Mutating a minibinder against a Clonostachys HPt domain protein

The target was an HPt domain-containing protein from Clonostachys, possibly a single domain of the full protein. Its site was a mostly helical surface where hydrophobic side chains lay among many glutamates.

Target sequence: MATKASEKCAKQVLNIQVFDQILEMDEDPVQREFSSEIVLSFFEETQKVLASMEEEVEQANFPTLACLGERVRGSAATLGLEKVSESGRKIHCFGFRRTEDGSSHEGDDRLSLGRIRSEIAVMRHELVQARKTLNDVYELKGNGKEDESKD

The starting minibinder, 67 residues long: SDSEEDRLVNIAELLIDMFKNNIFSPEKRKRFLKRIKKKIKKVFANSNSEEAQEAIREMEEILRELE

Co-folded model of the target and the binder:
Amino acid sequence: MATKASEKCAKQVLNIQVFDQILEMDEDPVQREFSSEIVLSFFEETQKVLASMEEEVEQANFPTLACLGERVRGSAATLGLEKVSESGRKIHCFGFRRTEDGSSHEGDDRLSLGRIRSEIAVMRHELVQARKTLNDVYELKGNGKEDESKD
Amino acid sequence: SDSEEDRLVNIAELLIDMFKNNIFSPEKRKRFLKRIKKKIKKVFANSNSEEAQEAIREMEEILRELE
Repeated sequence: MATKASEKCAKQVLNIQVFDQILEMDEDPVQREFSSEIVLSFFEETQKVLASMEEEVEQANFPTLACLGERVRGSAATLGLEKVSESGRKIHCFGFRRTEDGSSHEGDDRLSLGRIRSEIAVMRHELVQARKTLNDVYELKGNGKEDESKD
Repeated sequence: SDSEEDRLVNIAELLIDMFKNNIFSPEKRKRFLKRIKKKIKKVFANSNSEEAQEAIREMEEILRELE
């Protein structure tokens, strides 16, 4: 396998090279108020988006689902959350009634909606993993000495 | 150094693009953009970087729209 050629073999929970760019915007590398607020706000808003997707899929609102998918894809990609971003991409594609790779039209709306429901559940799990990973990053960078892992 | 300054402008542009079509509330977008703008202005205070000036202008336009 070409694992040494690049890091394109698998999507990461967090691409730290990408996320380190966000950390560079912090004025105080101990407090990290800017980056931590962006991260916390991302999780808050994405939970609201998930709830909206759950409602919109039951209403077969394909334009809204595609829009919400793309917004999650872009925001997650900027933070280096590659798995969450990929789930957003898939929901965007299924919202356009396309197959997973975007290459063909899916003529059965119920199949597209089922795929969106499945991907919403996947994204919820990926967000749990992303939050845990980012908490570990901030713990290693300074203030997380009291991490009480319940796992 | 100039490469660090170039990287900061690129990061600012990345964040500006994220806030144009993003999931964040208008209030949070406003707060984040003000902080990015402040950092870019501080870093480029004695610079004639066209890229930094354009990033600042973009952020000011978005901030006016969020008023």

Every structure and outcome here was predicted computationally, and none was verified in the laboratory.

The binder met the target with its first two helices and the loop between them. Each round mutated the running best and was judged against it.

Round 1 made I11T in helix 1, where Ile11 lay against target Gln21, Glu24 and Met25. The variant ranked about level and was not kept. Thr11 touched target Gln21, Ile22 and Met25, so a smaller branched side chain apparently fitted too.

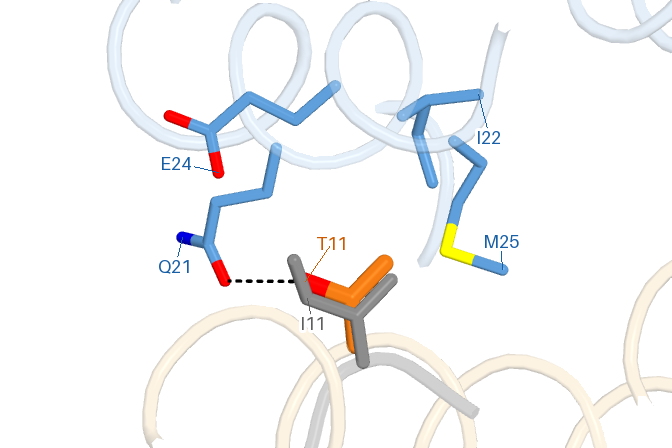
I11T, with the old side chain in gray, the new one in orange, and target Gln21, Ile22, Glu24 and Met25 in blue. Throughout, dashed lines are the polar contacts of just the one model drawn; the text counts only contacts that most of the models share.

Round 2 made L15M in helix 1, replacing a leucine that rested on target Ile22 and Phe34. It was far inferior by the score. Met15 only grazed those residues, and binder Arg35 lost its salt bridge to target Glu37. In this setting, the more flexible methionine probably seated poorly on the hydrophobic patch.

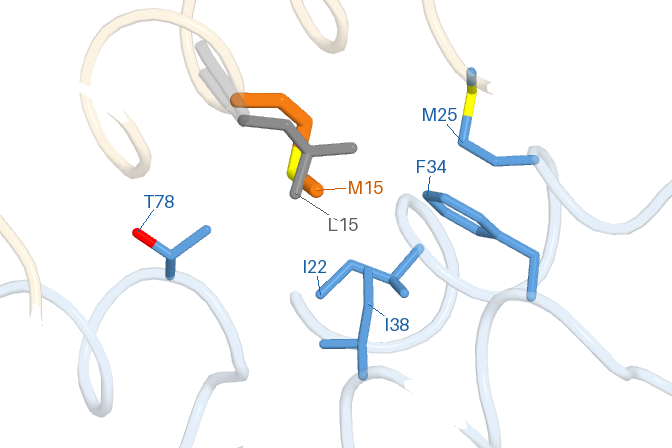
L15M with target Ile22, Met25, Phe34, Ile38 and Thr78.

Round 3 tried I11F at the isoleucine touching target Gln21, Glu24 and Met25. It ranked far worse. Phe11 reached target Gln21 and Ile22, but binder Leu15 came off its patch and binder Arg7 lost its salt bridge to target Glu24. The bulky ring likely propped helix 1 away from the surface.

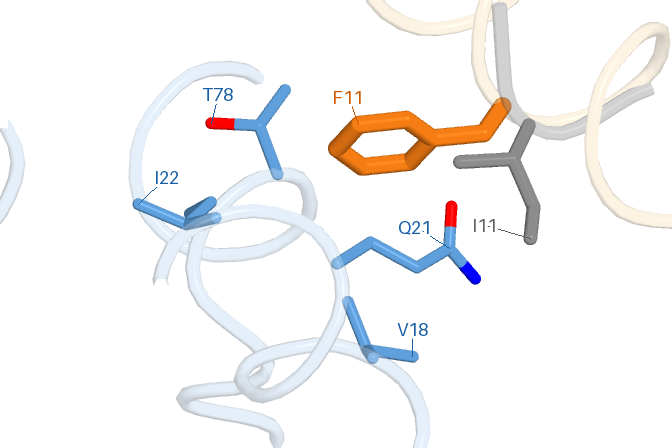
I11F, with the old binder laid onto the new pose, beside target Val18, Gln21, Ile22 and Thr78.

Round 4 made I23L in the loop, where Ile23 contacted target Phe42, Glu45, Thr46, Val49, Arg71, Val72 and Ser75. It ranked better and became the running best. Leu23 retained only Phe42 and Glu45, while binder Asn21 now leaned on target Arg71 and hydrogen-bonded to its backbone. Moving the side-chain branch may have let the end of helix 1 settle closer.

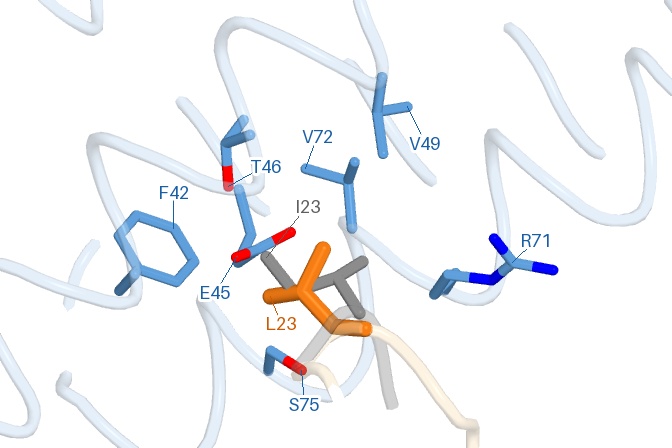
I23L among target Phe42, Glu45, Thr46, Val49, Arg71, Val72 and Ser75.

Round 5 made F32L in helix 2, where Phe32 covered target Phe34, Glu37, Ile38 and Ser41. The result was far inferior by the score. Leu32 no longer reached Ser41, and a new salt bridge from binder Arg35 to target Glu33 did not compensate. A flat ring seemed to suit this stretch of helix better.

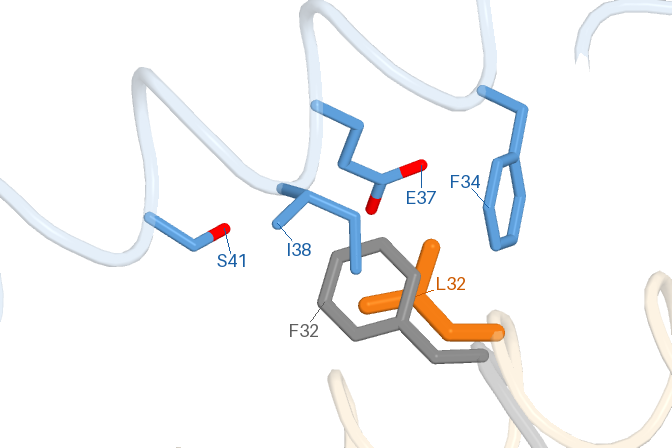
F32L facing target Phe34, Glu37, Ile38 and Ser41.

Round 6 combined L14V and L15A in helix 1. Leu14 had skimmed target Gln21 and Thr78, and Leu15 had sat on Ile22 and Phe34. The pair ranked far worse. Val14 contacted Thr78, but Ala15 had no lasting partner. Lost hydrophobic burial at position 15 was a likely cause, although neither mutation was tested alone.

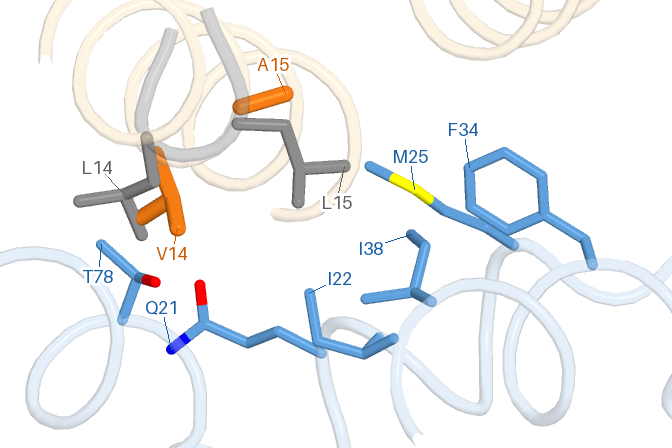
L14V and L15A with target Gln21, Ile22, Phe34 and Thr78.

Round 7 paired N22R in the loop with K28M in helix 2. Asn22 had brushed target Arg71, while Lys28 had touched target Ser41 and formed salt bridges with Glu44 and Glu45. This variant was far inferior by the score. Arg22 brought a positive charge close to Arg71, and Met28 lay against Glu45 with no charge to offer. Repulsion, the missing salt bridges or both could have been responsible.

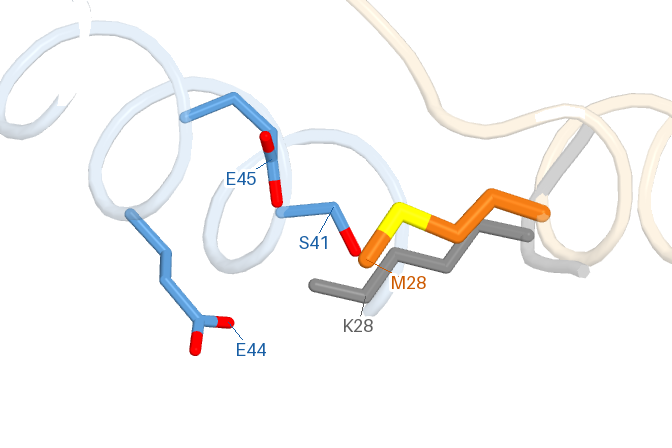
K28M near target Ser41, Glu44 and Glu45.

Round 8 made L8I and L15M in helix 1. Leu8 had lightly touched target Glu24 and Met25, and Leu15 had rested on Ile22 and Phe34. The ranking was essentially unchanged, and the running best stood. Ile8 met Met25, and this time Met15 settled onto target Ile22, Phe34 and Ile38. Methionine's fit appeared to depend on context, with either L8I or the inherited I23L possibly explaining the difference from round 2.

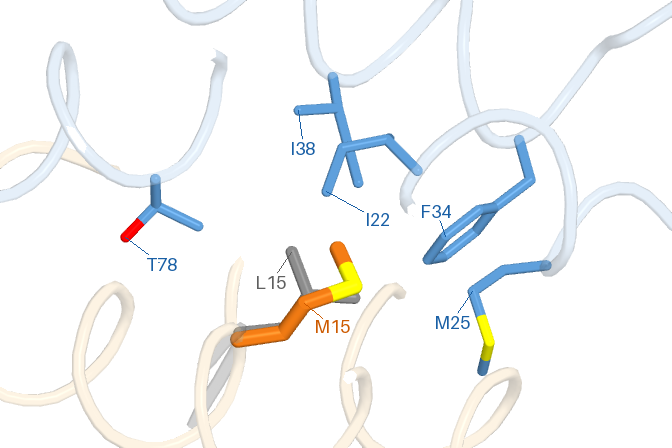
L15M beside target Ile22, Met25, Phe34, Ile38 and Thr78.

Round 9 tried L8T at the leucine that skimmed target Glu24 and Met25. It was comparable by the score and was set aside. Thr8 made only glancing contact with Met25, suggesting that this peripheral position did not need a large hydrophobic group.

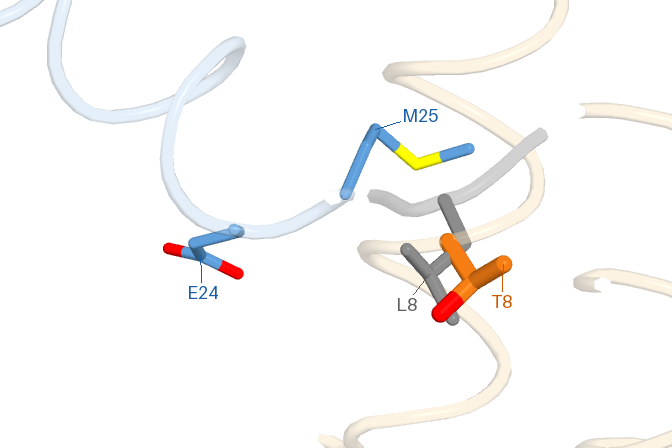
L8T with target Glu24 and Met25.

Round 10 combined D6A in helix 1 with N22G in the loop. Asp6 had no stable target contact, and Asn22 just reached target Arg71. The pair was superior by the score and joined I23L in the running best. Ala6 and Gly22 touched no more than their predecessors, but binder Asn21 gained a hydrogen bond to the backbone of target Glu70, and binder Leu23 reached target Ser75. Binder Lys28 also came near the like-charged target Lys48. Glycine may have eased the turn, or alanine may have stabilized the helix and removed negative charge from a binder facing an acidic site. Their effects could not be separated.

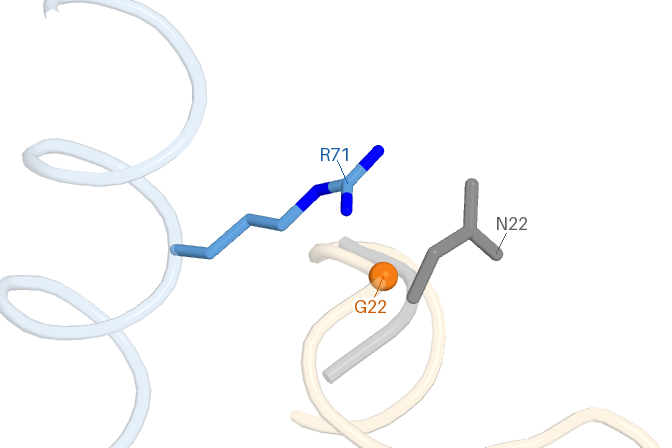
N22G next to target Arg71.

Round 11 made I11T together with R35E in helix 2. Ile11 had touched target Gln21, Glu24 and Met25, while Arg35 had lain on target Phe34 and paired with Glu37. The variant ranked about the same and was not adopted. Thr11 hydrogen-bonded to Gln21, and Glu35 kept Phe34 but lost the salt bridge. New salt bridges from binder Lys39 and Lys42 to target Glu27 may have offset that loss.

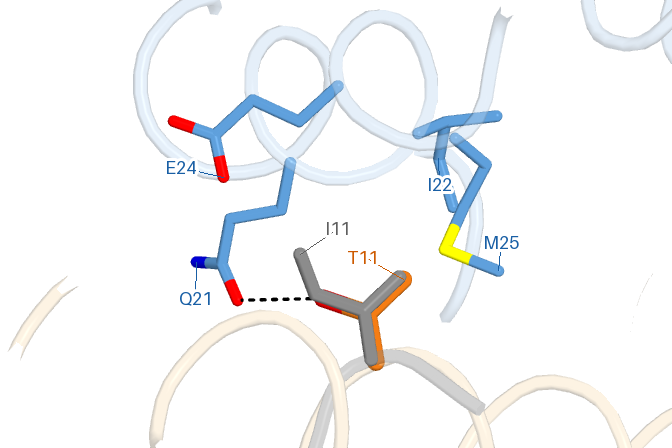
I11T against target Gln21, Ile22, Glu24 and Met25.

Round 12 paired F19W in helix 1 with R35Q. Phe19 had grazed target Ile38, and Arg35 had engaged target Phe34 and Glu37. It ranked far worse. The binder shifted, leaving Trp19 without a stable contact, while Gln35 touched target Glu27 and hydrogen-bonded to the backbone of Met25. Binder Arg7 also lost target Glu24. Since position 35 had tolerated glutamate in round 11, the larger tryptophan was the likelier, though unproven, cause.

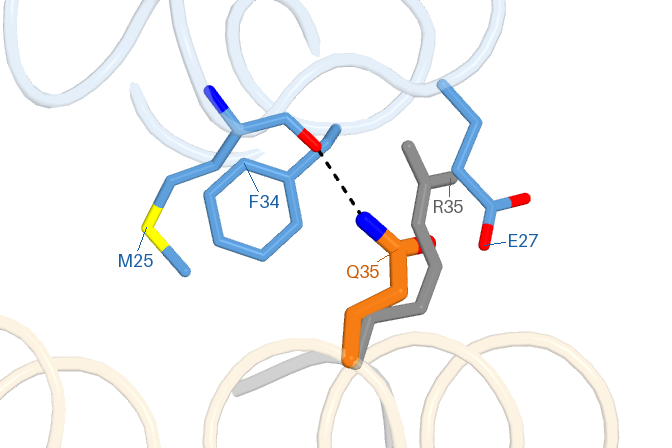
R35Q, with the old binder laid onto the new pose, near target Met25, Glu27 and Phe34.

Round 13 applied I11T alone, again replacing the isoleucine on target Gln21, Glu24 and Met25. It was level by the score and was not kept. Thr11 hydrogen-bonded to Gln21, while the contacts with target Glu70 and Ser75 gained in round 10 disappeared, so those were apparently dispensable. The match with round 11 also implied that R35E had been roughly neutral there.

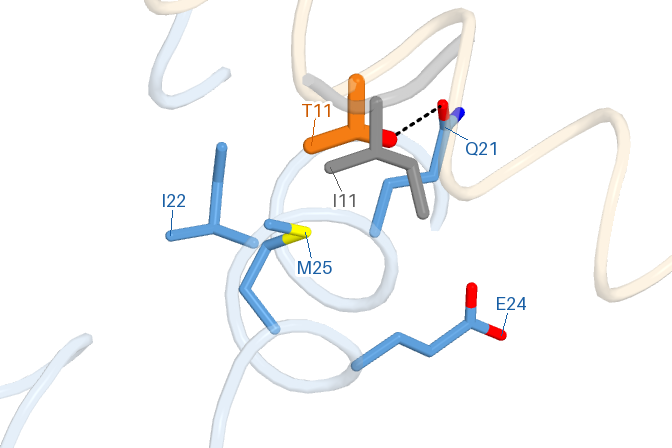
I11T alongside target Gln21, Ile22, Glu24 and Met25.

Round 14 combined G22V and K28I. Gly22 had brushed target Arg71, and Lys28 had touched target Ser41 and bridged to Glu44 and Glu45, close to Lys48. The pair was far inferior by the score. Val22 pressed on Arg71, and Ile28 kept only Ser41. As in round 7, losing the salt bridges was a plausible cause, but both rounds also changed position 22, where valine might have strained the turn.

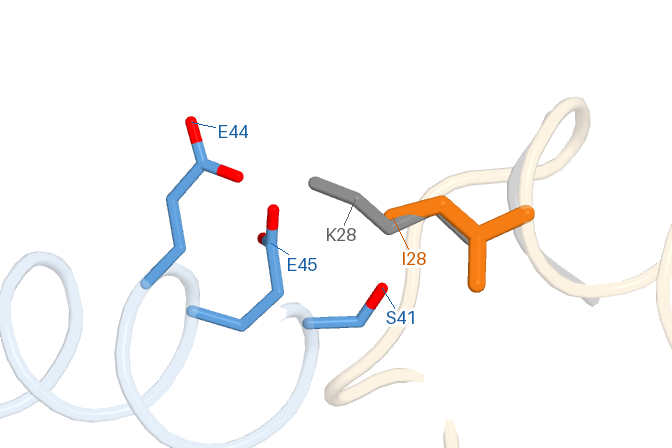
K28I with target Ser41, Glu44 and Glu45.

Round 15 made I36L in helix 2, where Ile36 touched target Met25 and Phe34. The ranking hardly moved, and the running best remained. Leu36 held only Met25, while binder Met18 and Phe19 gained contact with target Ile38, perhaps an even exchange of hydrophobic packing.

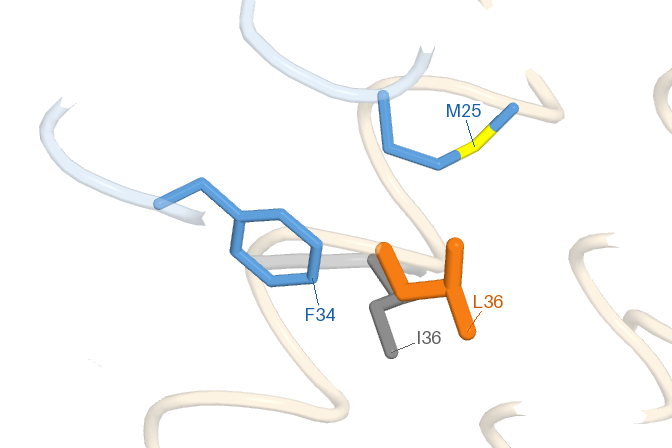
I36L beside target Met25 and Phe34.

Round 16 paired L8F with F32H. Leu8 had rested on target Glu24, and Phe32 on target Phe34, Glu37, Ile38 and Ser41. The variant ranked about equal and was not carried forward. Phe8 met target Met25, while His32 lay on Glu37 and Ile38 and hydrogen-bonded to Ser41. Unlike leucine, histidine preserved both a flat ring and the reach to Ser41, which may explain why it was tolerated.

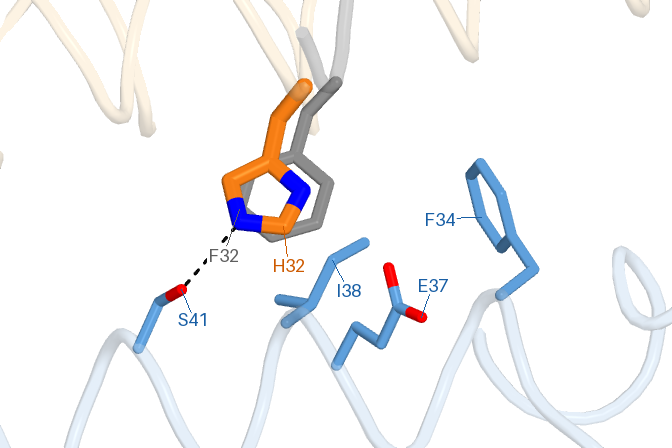
F32H facing target Phe34, Glu37, Ile38 and Ser41.

Round 17 tested L8F alone at the leucine touching target Glu24. It ranked worse and was discarded. Phe8 contacted target Glu24 and Met25, and binder Asn21 lost its hydrogen bond to target Glu70. Neutral variants had lost that bond too, so the contacts did not explain the decline. The comparison suggested that F32H had offset a cost of L8F in round 16.

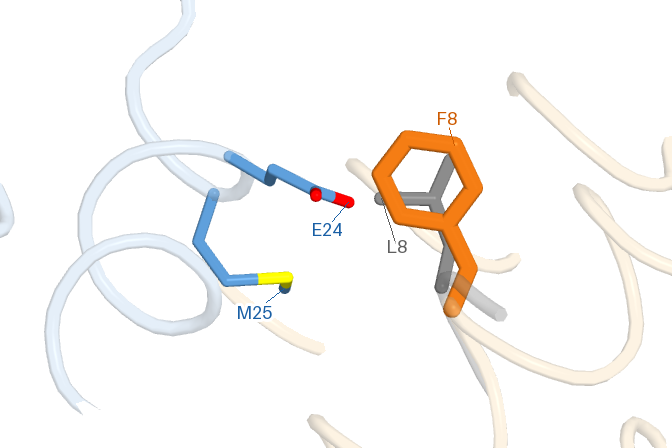
L8F near target Glu24 and Met25.

The overall best design carried D6A, N22G and I23L. It ranked far better than the start, and its interface was predicted with confidence.

Final sequence: SDSEEARLVNIAELLIDMFKNGLFSPEKRKRFLKRIKKKIKKVFANSNSEEAQEAIREMEEILRELE

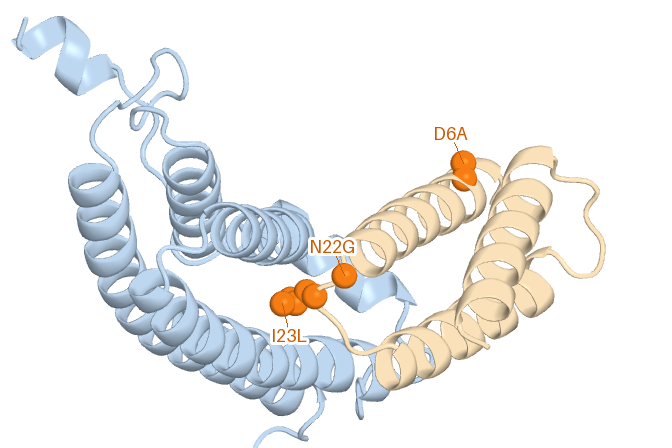
The whole final complex, with the target in pale blue, the binder in pale orange and the side chains that differ from the start as orange spheres.

The predictions favored a hydrophobic binder face with positive charges at its edges. On helix 1, that meant a compact branched residue at position 11 against target Gln21 and Met25, leucine at 15 on target Ile22 and Phe34, and Met18 on target Ser75, Thr78 and Leu79. In the loop, leucine was preferred to isoleucine at 23, joining binder Phe24 on target Phe42, with binder Asn21 hydrogen-bonding nearby. Glycine at 22 and alanine at 6 were supported only as a pair. Helix 2 did best with a flat ring at 32 spanning target Ile38 and Ser41, and probably lysine at 28 for target Glu44 and Glu45, while 36 accepted isoleucine or leucine. Binder Arg7 paired with target Glu24, and binder Arg31 and Arg35 with target Glu37, though Arg35 appeared replaceable. Binder positions 7, 18, 21, 24 and 31 were never mutated, so their roles rested on modelled contacts alone.

The predictions disfavored phenylalanine at 11, leucine at 32 and, as single mutations, methionine at 15 and phenylalanine at 8. Paired mutations also argued against shortening 14 and 15 together, combining tryptophan at 19 with glutamine at 35, and enlarging 22 while removing the positive charge at 28.